TsaE is a bacterial protein that helps make threonylcarbamoyladenosine, a modified nucleoside in tRNA. The site considered here was a helical stretch and its neighbouring loops, where acidic side chains lay beside hydrophobic ones. The binder was a helical miniprotein of 73 residues.

Target sequence: MSPITFSVNSINDLSKVAEKIHKLSSYNRIFLFDGEMGSGKTTLIKYIVALFGIKEASSPTFSIINTYLGNKSQSIYHVDCYRIENENEIENIGLLEILYGENLCFIEWPEKIHNFLPNNYVKIDINIENNLRKITIET

Starting binder: MSPIEEKIVEFLEAFLEAEKAGDIREMVKIRGKLMKYAKRNRGSREYRLLKKVSKFMFGLIYEAIAEDKARAQ

Folding the sequences together gives this model.
């Protein structure tokens, strides 16, 4: 599929992006979120997981991995790789089982784990130019 | 051999069959089972061996992922 770009100027625009990603989750498992600190990655993920019935999502920055149970009893993983300093840390934290399992994974700072990523993923890029937020979804 | 050592052999045989098949998902699953087994046997004299086998498997998974990425290019 060709990349899809959204201009995001409001919370309503952000909800539309979340709805698109939610639809893509019917046939994709791994979602990678690229963007600078404060670009809205975690907020977007909160909007996405809300569509699965999860109302009290929190940032996993300190825990690295948060696990949620969706309204269809599926496991949903929110992974924040920000605190990973080297790839040897991956060995013991259960991340491989998540990446190579069957459940949905929403991953912030995916470059920290690039060498372990499966080949198939959806890439979400959040870019801020001239106070305008553009979100690109690439399959 | 001890029962733990017999179990290690079983894990390794299954793991190496998965590696030969190029089945990264199965390799990861088998290592995960070994890690859970190691956790249940943390006080055993074989615990260091369980951890060494886990590290060996991790290295082979890493190489299998790298090979799979190279094929996809």
């Amino acid at each position: 599929m060709s990349p899809i770009t959204f201009s995001v100027n409001s919370i309503n625009d952000l909800s539309k992006v979340a709805e698109k990603i939610h639809k893509l989750s019917s046939y994709n498992r791994i979602f990678l979120f690229d963007g600078e600190m404060g670009s809205g990655k975690t907020t977007l993920i909160k909007y996405i997981v809300a569509l699965f019935g999860i109302k009290e999502a929190s940032s996993p920055t300190f825990s690295i991995i948060n696990t949620y149970l969706g309204n269809k009893s599926q496991s949903i993983y929110h992974v924040d790789c920000y605190r990973i300093e080297n790839e040897n840390e991956i060995e013991n934290i259960g991340l491989l089982e998540i990446l190579y399992g069957e459940n949905l994974c929403f991953i912030e700072w995916p470059e920290k784990i690039h060498n372990f990523l499966p080949n198939n993923y959806v890439k979400i890029d959040i870019n801020i130019e001239n106070n305008l937020r553009k979100i690109t979804i690439e399959t | 051999m001890s029962p733990i050592e017999e179990k290690i052999v079983e894990f390794l045989e299954a793991f190496l069959e998965a590696e030969k098949a190029g089945d990264i998902r199965e390799m990861v699953k088998i290592r995960g089972k070994l890690m859970k087994y190691a956790k249940r046997n943390r006080g055993s004299r074989e615990y260091r061996l369980l951890k060494k086998v886990s590290k060996f498997m991790f290295g082979l998974i890493y190489e299998a992922i790298a090979e799979d990425k190279a094929r996809a290019q």

The binder's second and third helices faced the target's helical residues E87, I90, E91, L96, E97 and Y100, along with loop residues including N115, F116 and N119. Each mutant was built from, and compared with, the best design so far, called the template. All structures were computed, and every verdict on binding came from a predicted interface, with nothing measured.

## Mutant 1: V28R and A72N

Together, V28R and A72N were predicted to weaken binding severely. The binder's V28, on helix 2, had nestled against the target's L96, E97 and Y100, while A72, at the end of helix 3, only grazed N119. The mutant could not be placed reliably on the target. A long, charged arginine probably suited the valine's largely hydrophobic niche poorly, though it was not tested alone.

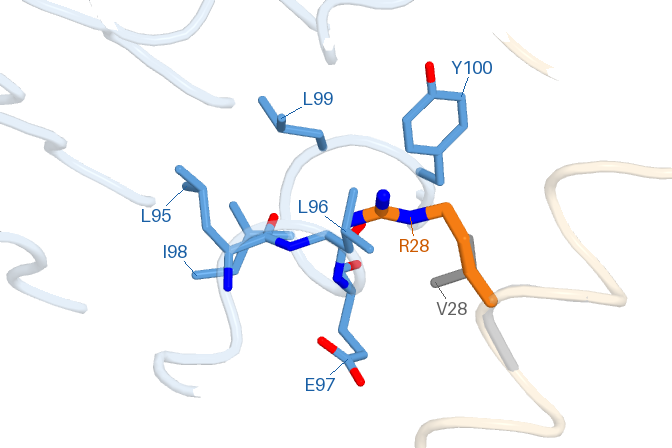
V28R overlaid on the earlier pose near L96, E97 and Y100, with the old side chain gray, the new one orange and target residues blue. These views use one predicted model apiece and draw its polar contacts as dashes; only those that persist from model to model count as bonds in the text.

## Mutant 2: R31F and Y62K

The pair R31F and Y62K was predicted to strengthen binding, and became the template. On helix 2, R31 gave up a hydrogen bond to the backbone of the target's E91 for a phenylalanine that brushed E91, L96 and E97. On helix 3, Y62 had rested against N115 and F116. Lysine kept the F116 contact and formed a salt bridge with E87, plausibly using both its hydrocarbon stem and its charged tip.

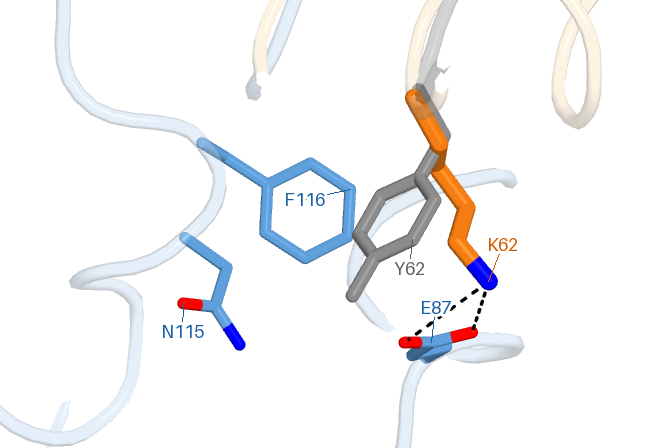
Y62K beside the target's E87, N115 and F116.

## Mutant 3: R25M and F58M

With R25M and F58M, predicted binding weakened sharply. The binder's R25, on helix 2, had hydrogen-bonded to the backbone of the target's Y100 and G101, whereas methionine could only lean on Y100. F58, on helix 3, had covered E87, I90, E91, L96 and F116, and its replacement lost E87 and I90. Either loss could have mattered.

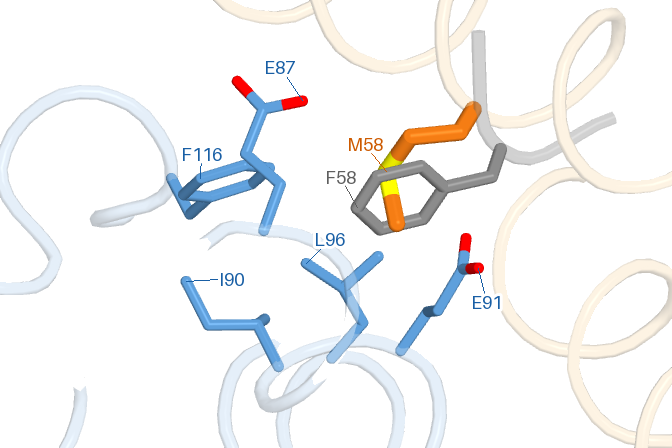
F58M among the target's E87, I90, E91, L96 and F116.

## Mutant 4: K69Q

On its own, K69Q strengthened predicted binding and was carried forward. Near the end of helix 3, lysine had touched the target's N115 and hydrogen-bonded to the backbone of L117. Glutamine kept both interactions and added a bond to the backbone of H114. Its amide can both donate and accept hydrogen bonds, which likely suited this loop. Nearby, the binder's D68 and A72 engaged N119 more closely, although F58 lost touch with I90 and I61 with L96.

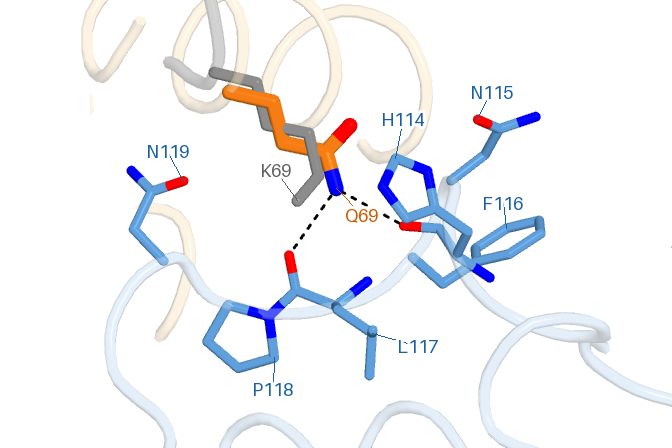
K69Q along the target's loop from H114 to N119.

## Mutant 5: G32A and K55R

Combining G32A with K55R left predicted binding about the same, so the template stayed. Alanine on helix 2 settled against the target's E97, and the binder's K36 gained a salt bridge there as V28 drew away from it. On helix 3, R55 lost the salt bridge that lysine had made with E91. The gains and losses may have cancelled.

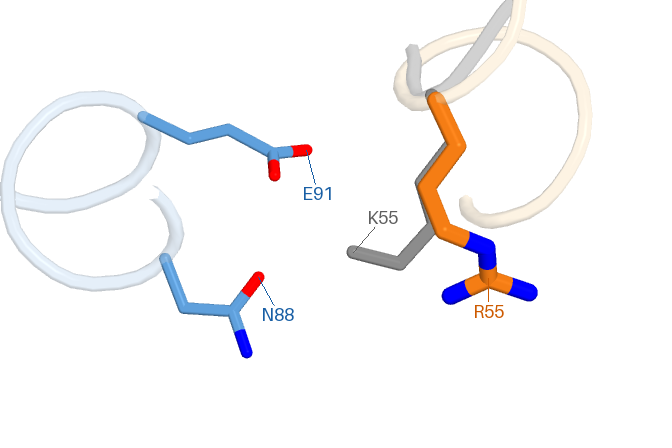
K55R near the target's N88 and E91.

## Mutant 6: F58K and K62Q

The replacements F58K and K62Q were predicted to weaken binding drastically, and no dependable binding mode emerged. One put a charge where an aromatic ring had covered the target's L96 and F116. The other removed the charge that had paired with E87. Both were plausible causes.

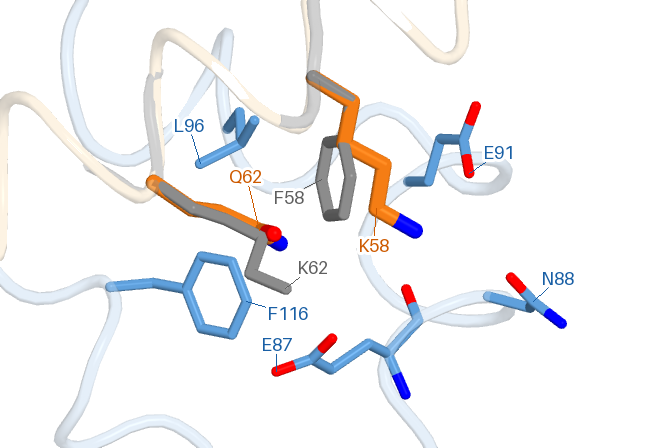
F58K and K62Q overlaid on the earlier pose near E87, E91, L96 and F116.

## Mutant 7: R25N and Q69S

Introducing R25N and Q69S greatly weakened predicted binding. Both side chains stayed polar but became shorter. N25 lost the bonds to the backbone of the target's Y100 and G101, and S69 lost those to H114 and L117. Polarity was apparently of little use without enough reach.

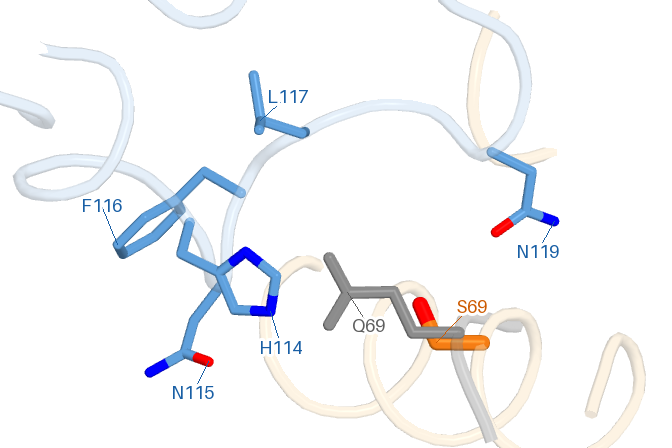
Q69S beside the target's H114, N115, L117 and N119.

## Mutant 8: K62E and D68L

For K62E with D68L, the prediction was much weaker binding, with no trustworthy placement on the target. Glutamate at 62 would have faced a like charge in the target's E87. Leucine at 68, further along helix 3, could not reproduce the aspartate's side-chain hydrogen bond to N119.

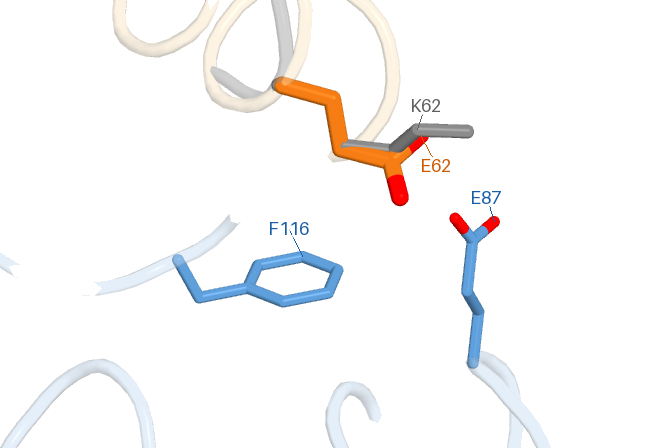
K62E overlaid on the earlier pose near E87 and F116.

## Mutant 9: I24V and F58W

I24V and F58W were predicted to weaken binding. The smaller valine on helix 2 still met the target's Y100. Tryptophan kept the contacts with E91, L96 and F116, reached I90 and hydrogen-bonded to E87, but the binder's D68 lost a hydrogen bond to N119. The larger ring may have nudged helix 3, though the contacts offered no clear explanation.

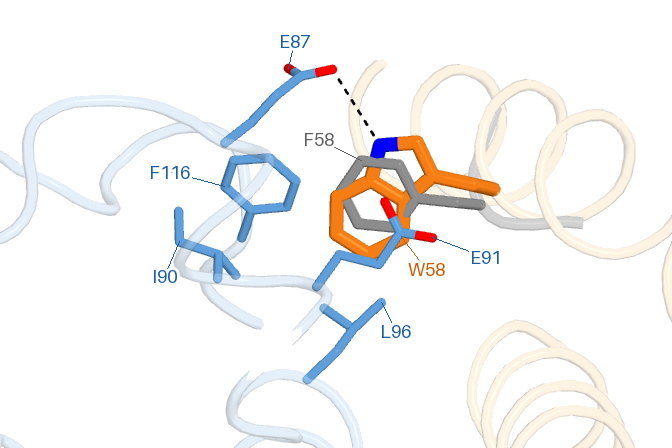
F58W among the target's E87, I90, E91, L96 and F116.

## Mutant 10: F31I

The single replacement F31I weakened predicted binding. Phenylalanine had only skimmed the target's E91, L96 and E97, but isoleucine made no lasting contact at all. Even that light touch seemed to count, and a shorter, branched side chain probably could not span the gap.

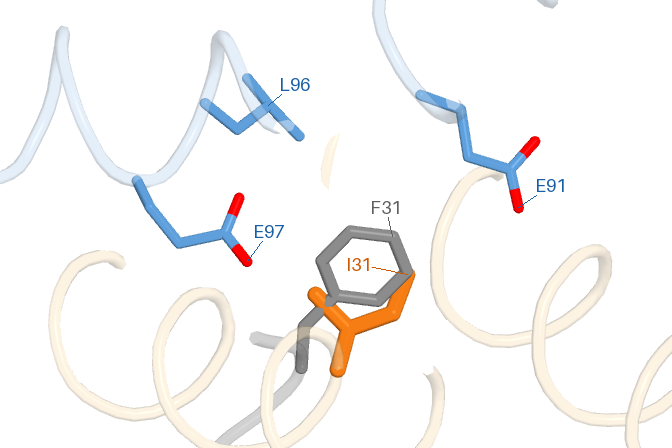
F31I facing the target's E91, L96 and E97.

## Mutant 11: E6K and K55R

Pairing E6K with K55R made no real difference to predicted binding, and neither was kept. Position 6, on helix 1, stayed clear of the target. This time R55 preserved the salt bridge with E91 and added a hydrogen bond to N88. As in mutant 5, arginine showed no evident advantage over lysine.

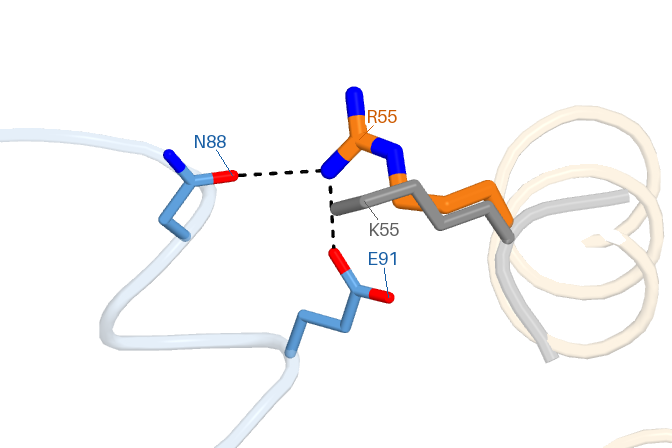
K55R beside the target's N88 and E91.

## Mutant 12: F58N and K62N

When F58N was combined with K62N, predicted binding weakened steeply and the binder's position became uncertain. Small, neutral asparagines could presumably supply neither the broad cover over the target's L96 and F116 nor the salt bridge to E87.

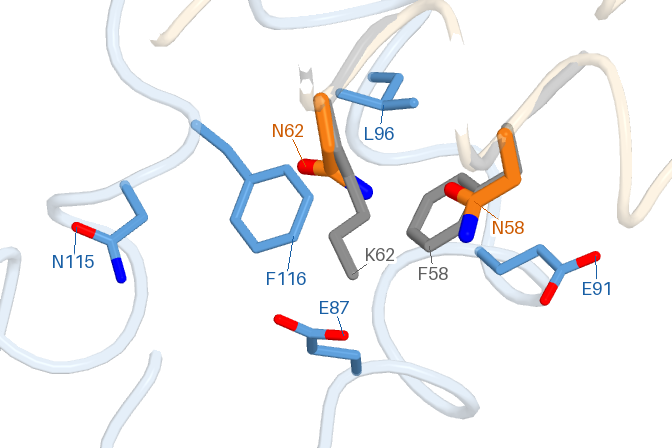
F58N and K62N overlaid on the earlier pose near E87, E91, L96 and F116.

## Mutant 13: M35R and I65L

M35R plus I65L was predicted to weaken binding. On helix 2, a methionine that had hardly reached the target became an arginine bonded to the backbone of N92 and salt-bridged to E97. On helix 3, leucine met Y100 and F116 just as isoleucine had. However, the binder's D68 lost its backbone hydrogen bond to N119, and A72 lost contact there too. Loosening at that end may have outweighed the new bonds.

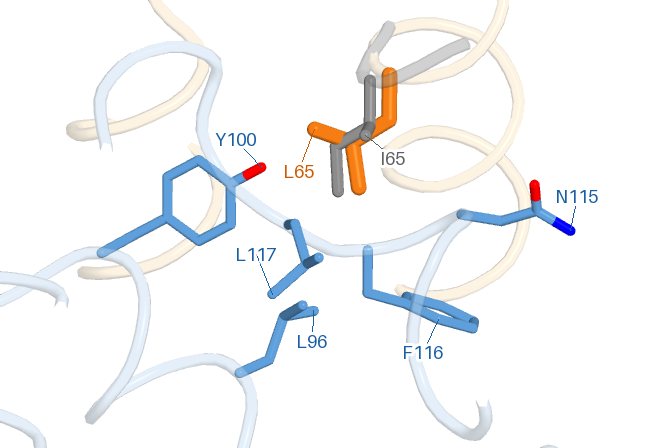
I65L near the target's L96, Y100 and F116.

## Mutant 14: R25H and F58K

A large weakening of binding was predicted for R25H with F58K. Histidine kept a bond to the backbone of the target's Y100 but missed G101. K58 formed a salt bridge with E91 and abandoned L96 and F116, while the binder's K55 lost its own bridge to E91. Charge pairing seemed a poor substitute for hydrophobic cover, though H25 may have shared the blame.

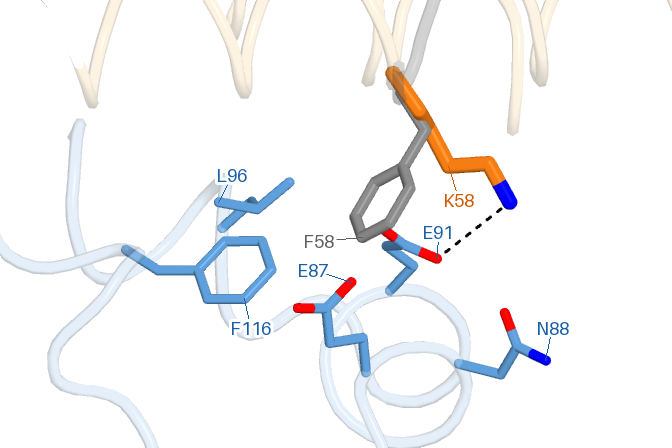
F58K near the target's E87, E91, L96 and F116.

## Mutant 15: R25Q and F58L

R25Q and F58L also weakened predicted binding by a wide margin. Glutamine hydrogen-bonded to the target's E102 and the backbone of Y100, but lost G101 and no longer lay against Y100. Leucine touched only E91, suggesting that position 58 needed size and shape as well as hydrophobicity.

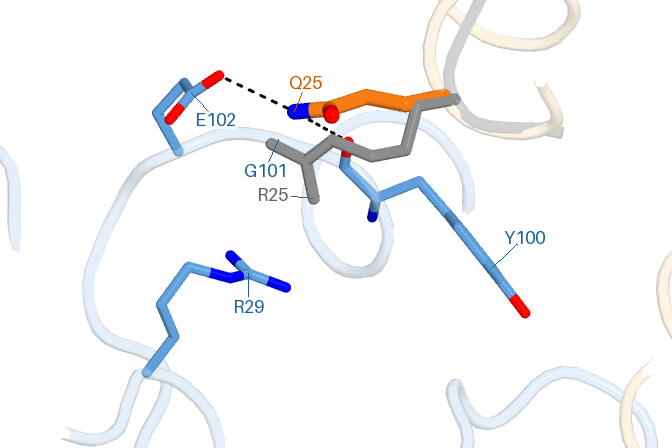
R25Q beside the target's R29, Y100, G101 and E102.

## Mutant 16: K62Q and I65Y

With K62Q and I65Y, binding was predicted to be far weaker, and the binder shifted to a different pose. Q62 left the target's E87 and F116 for Y100. Y65 still touched Y100, but traded F116 for P118 and a hydrogen bond to R29. A lost salt bridge and a bulky ring in the isoleucine's place could each have disfavored the original arrangement.

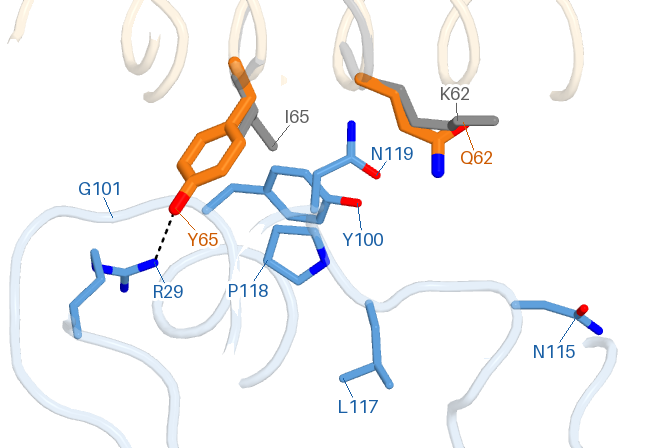
I65Y and K62Q near R29, Y100 and P118, with the old binder overlaid on the new pose.

## Mutant 17: V28K and F31L

The combination of V28K and F31L was predicted to weaken binding heavily. The binder docked differently, with K28 bonding to the backbone of the target's N115 and L117, and L31 resting on Y100. As in mutant 1, a long, charged residue at 28 may not have fitted the niche formed by L96, E97 and Y100.

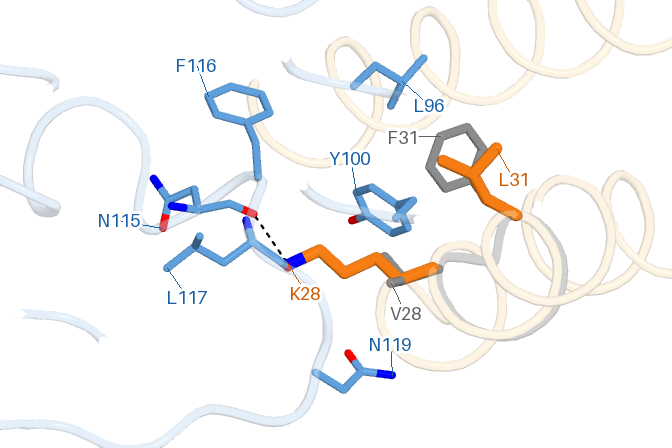
V28K and F31L near Y100, N115, F116 and L117, with the old binder overlaid on the new pose.

## Mutant 18: K55F and F58N

Under K55F and F58N, predicted binding became much weaker, and no convincing complex formed. The pair removed the salt bridge to the target's E91 and the ring over L96 and F116. A phenylalanine one helical turn earlier apparently could not stand in for F58.

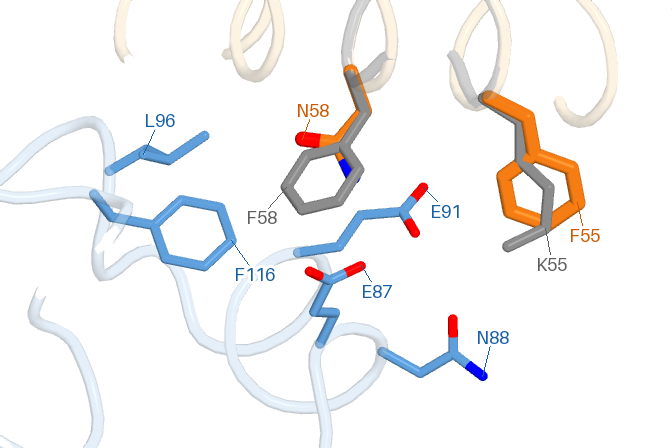
F58N and K55F overlaid on the earlier pose near E87, E91, L96 and F116.

## Mutant 19: S54G and K55H

S54G and K55H were predicted to strengthen binding, and both were kept. Glycine, like the serine before it on helix 3, scarcely met the target's E91. Histidine exchanged the lysine's salt bridge for a hydrogen bond and close contact with that glutamate. Elsewhere, the binder's F31 settled against E91, K51 bonded to N92, and R25 formed a salt bridge with E102. A snugger fit may explain the gain, but neither replacement was tested alone.

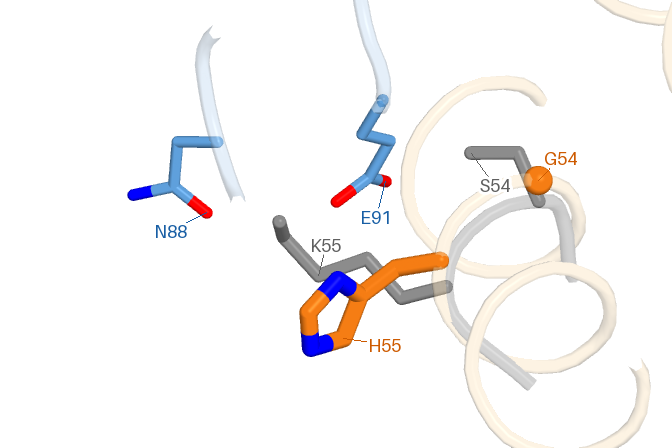
K55H and S54G near the target's N88 and E91.

## The final design and the target's preferences

Mutant 19 was the best design overall, carrying R31F, S54G, K55H, Y62K and K69Q. Its interface was modelled with confidence, and it was predicted to bind far more strongly than the starting design.

Final binder: MSPIEEKIVEFLEAFLEAEKAGDIREMVKIFGKLMKYAKRNRGSREYRLLKKVGHFMFGLIKEAIAEDQARAQ

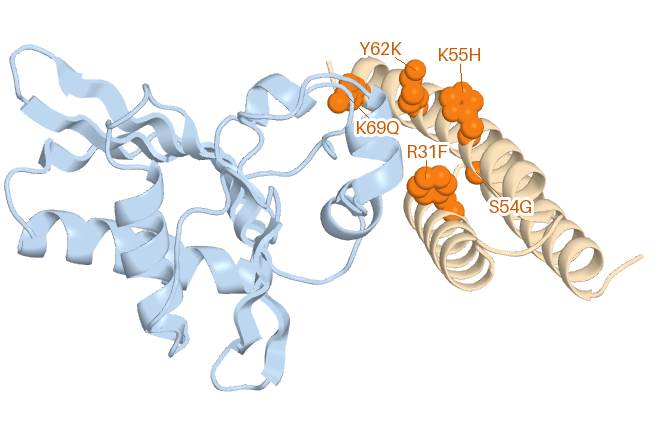
The whole final complex, with the target pale blue, the binder pale orange and side chains that differ from the start as orange spheres.

The predictions favored a hydrophobic centre, with the binder's F58 over the target's I90, L96 and F116, and compact V28 and I65 around Y100, supported by I24 and I61. Every mutant that replaced F58 fared worse, although each carried a second replacement. At 31, phenylalanine was preferred to isoleucine.

Around that centre, they favored polar side chains with the right reach: R25 for the backbone of the target's Y100 and G101, K62 for E87, H55 (alongside G54) for E91, and D68 for N119. Q69, bonded to the backbone of H114 and L117, was the only gain traced to a single replacement.

The changes to avoid, judging mostly from paired replacements, were charges at 28 or 58, a bulky ring at 65, loss of the positive charge at 62, and shortening R25 or Q69. New salt bridges and hydrogen bonds did not rescue predicted binding in mutants that disturbed the hydrophobic centre or loosened the hold on the target's N119.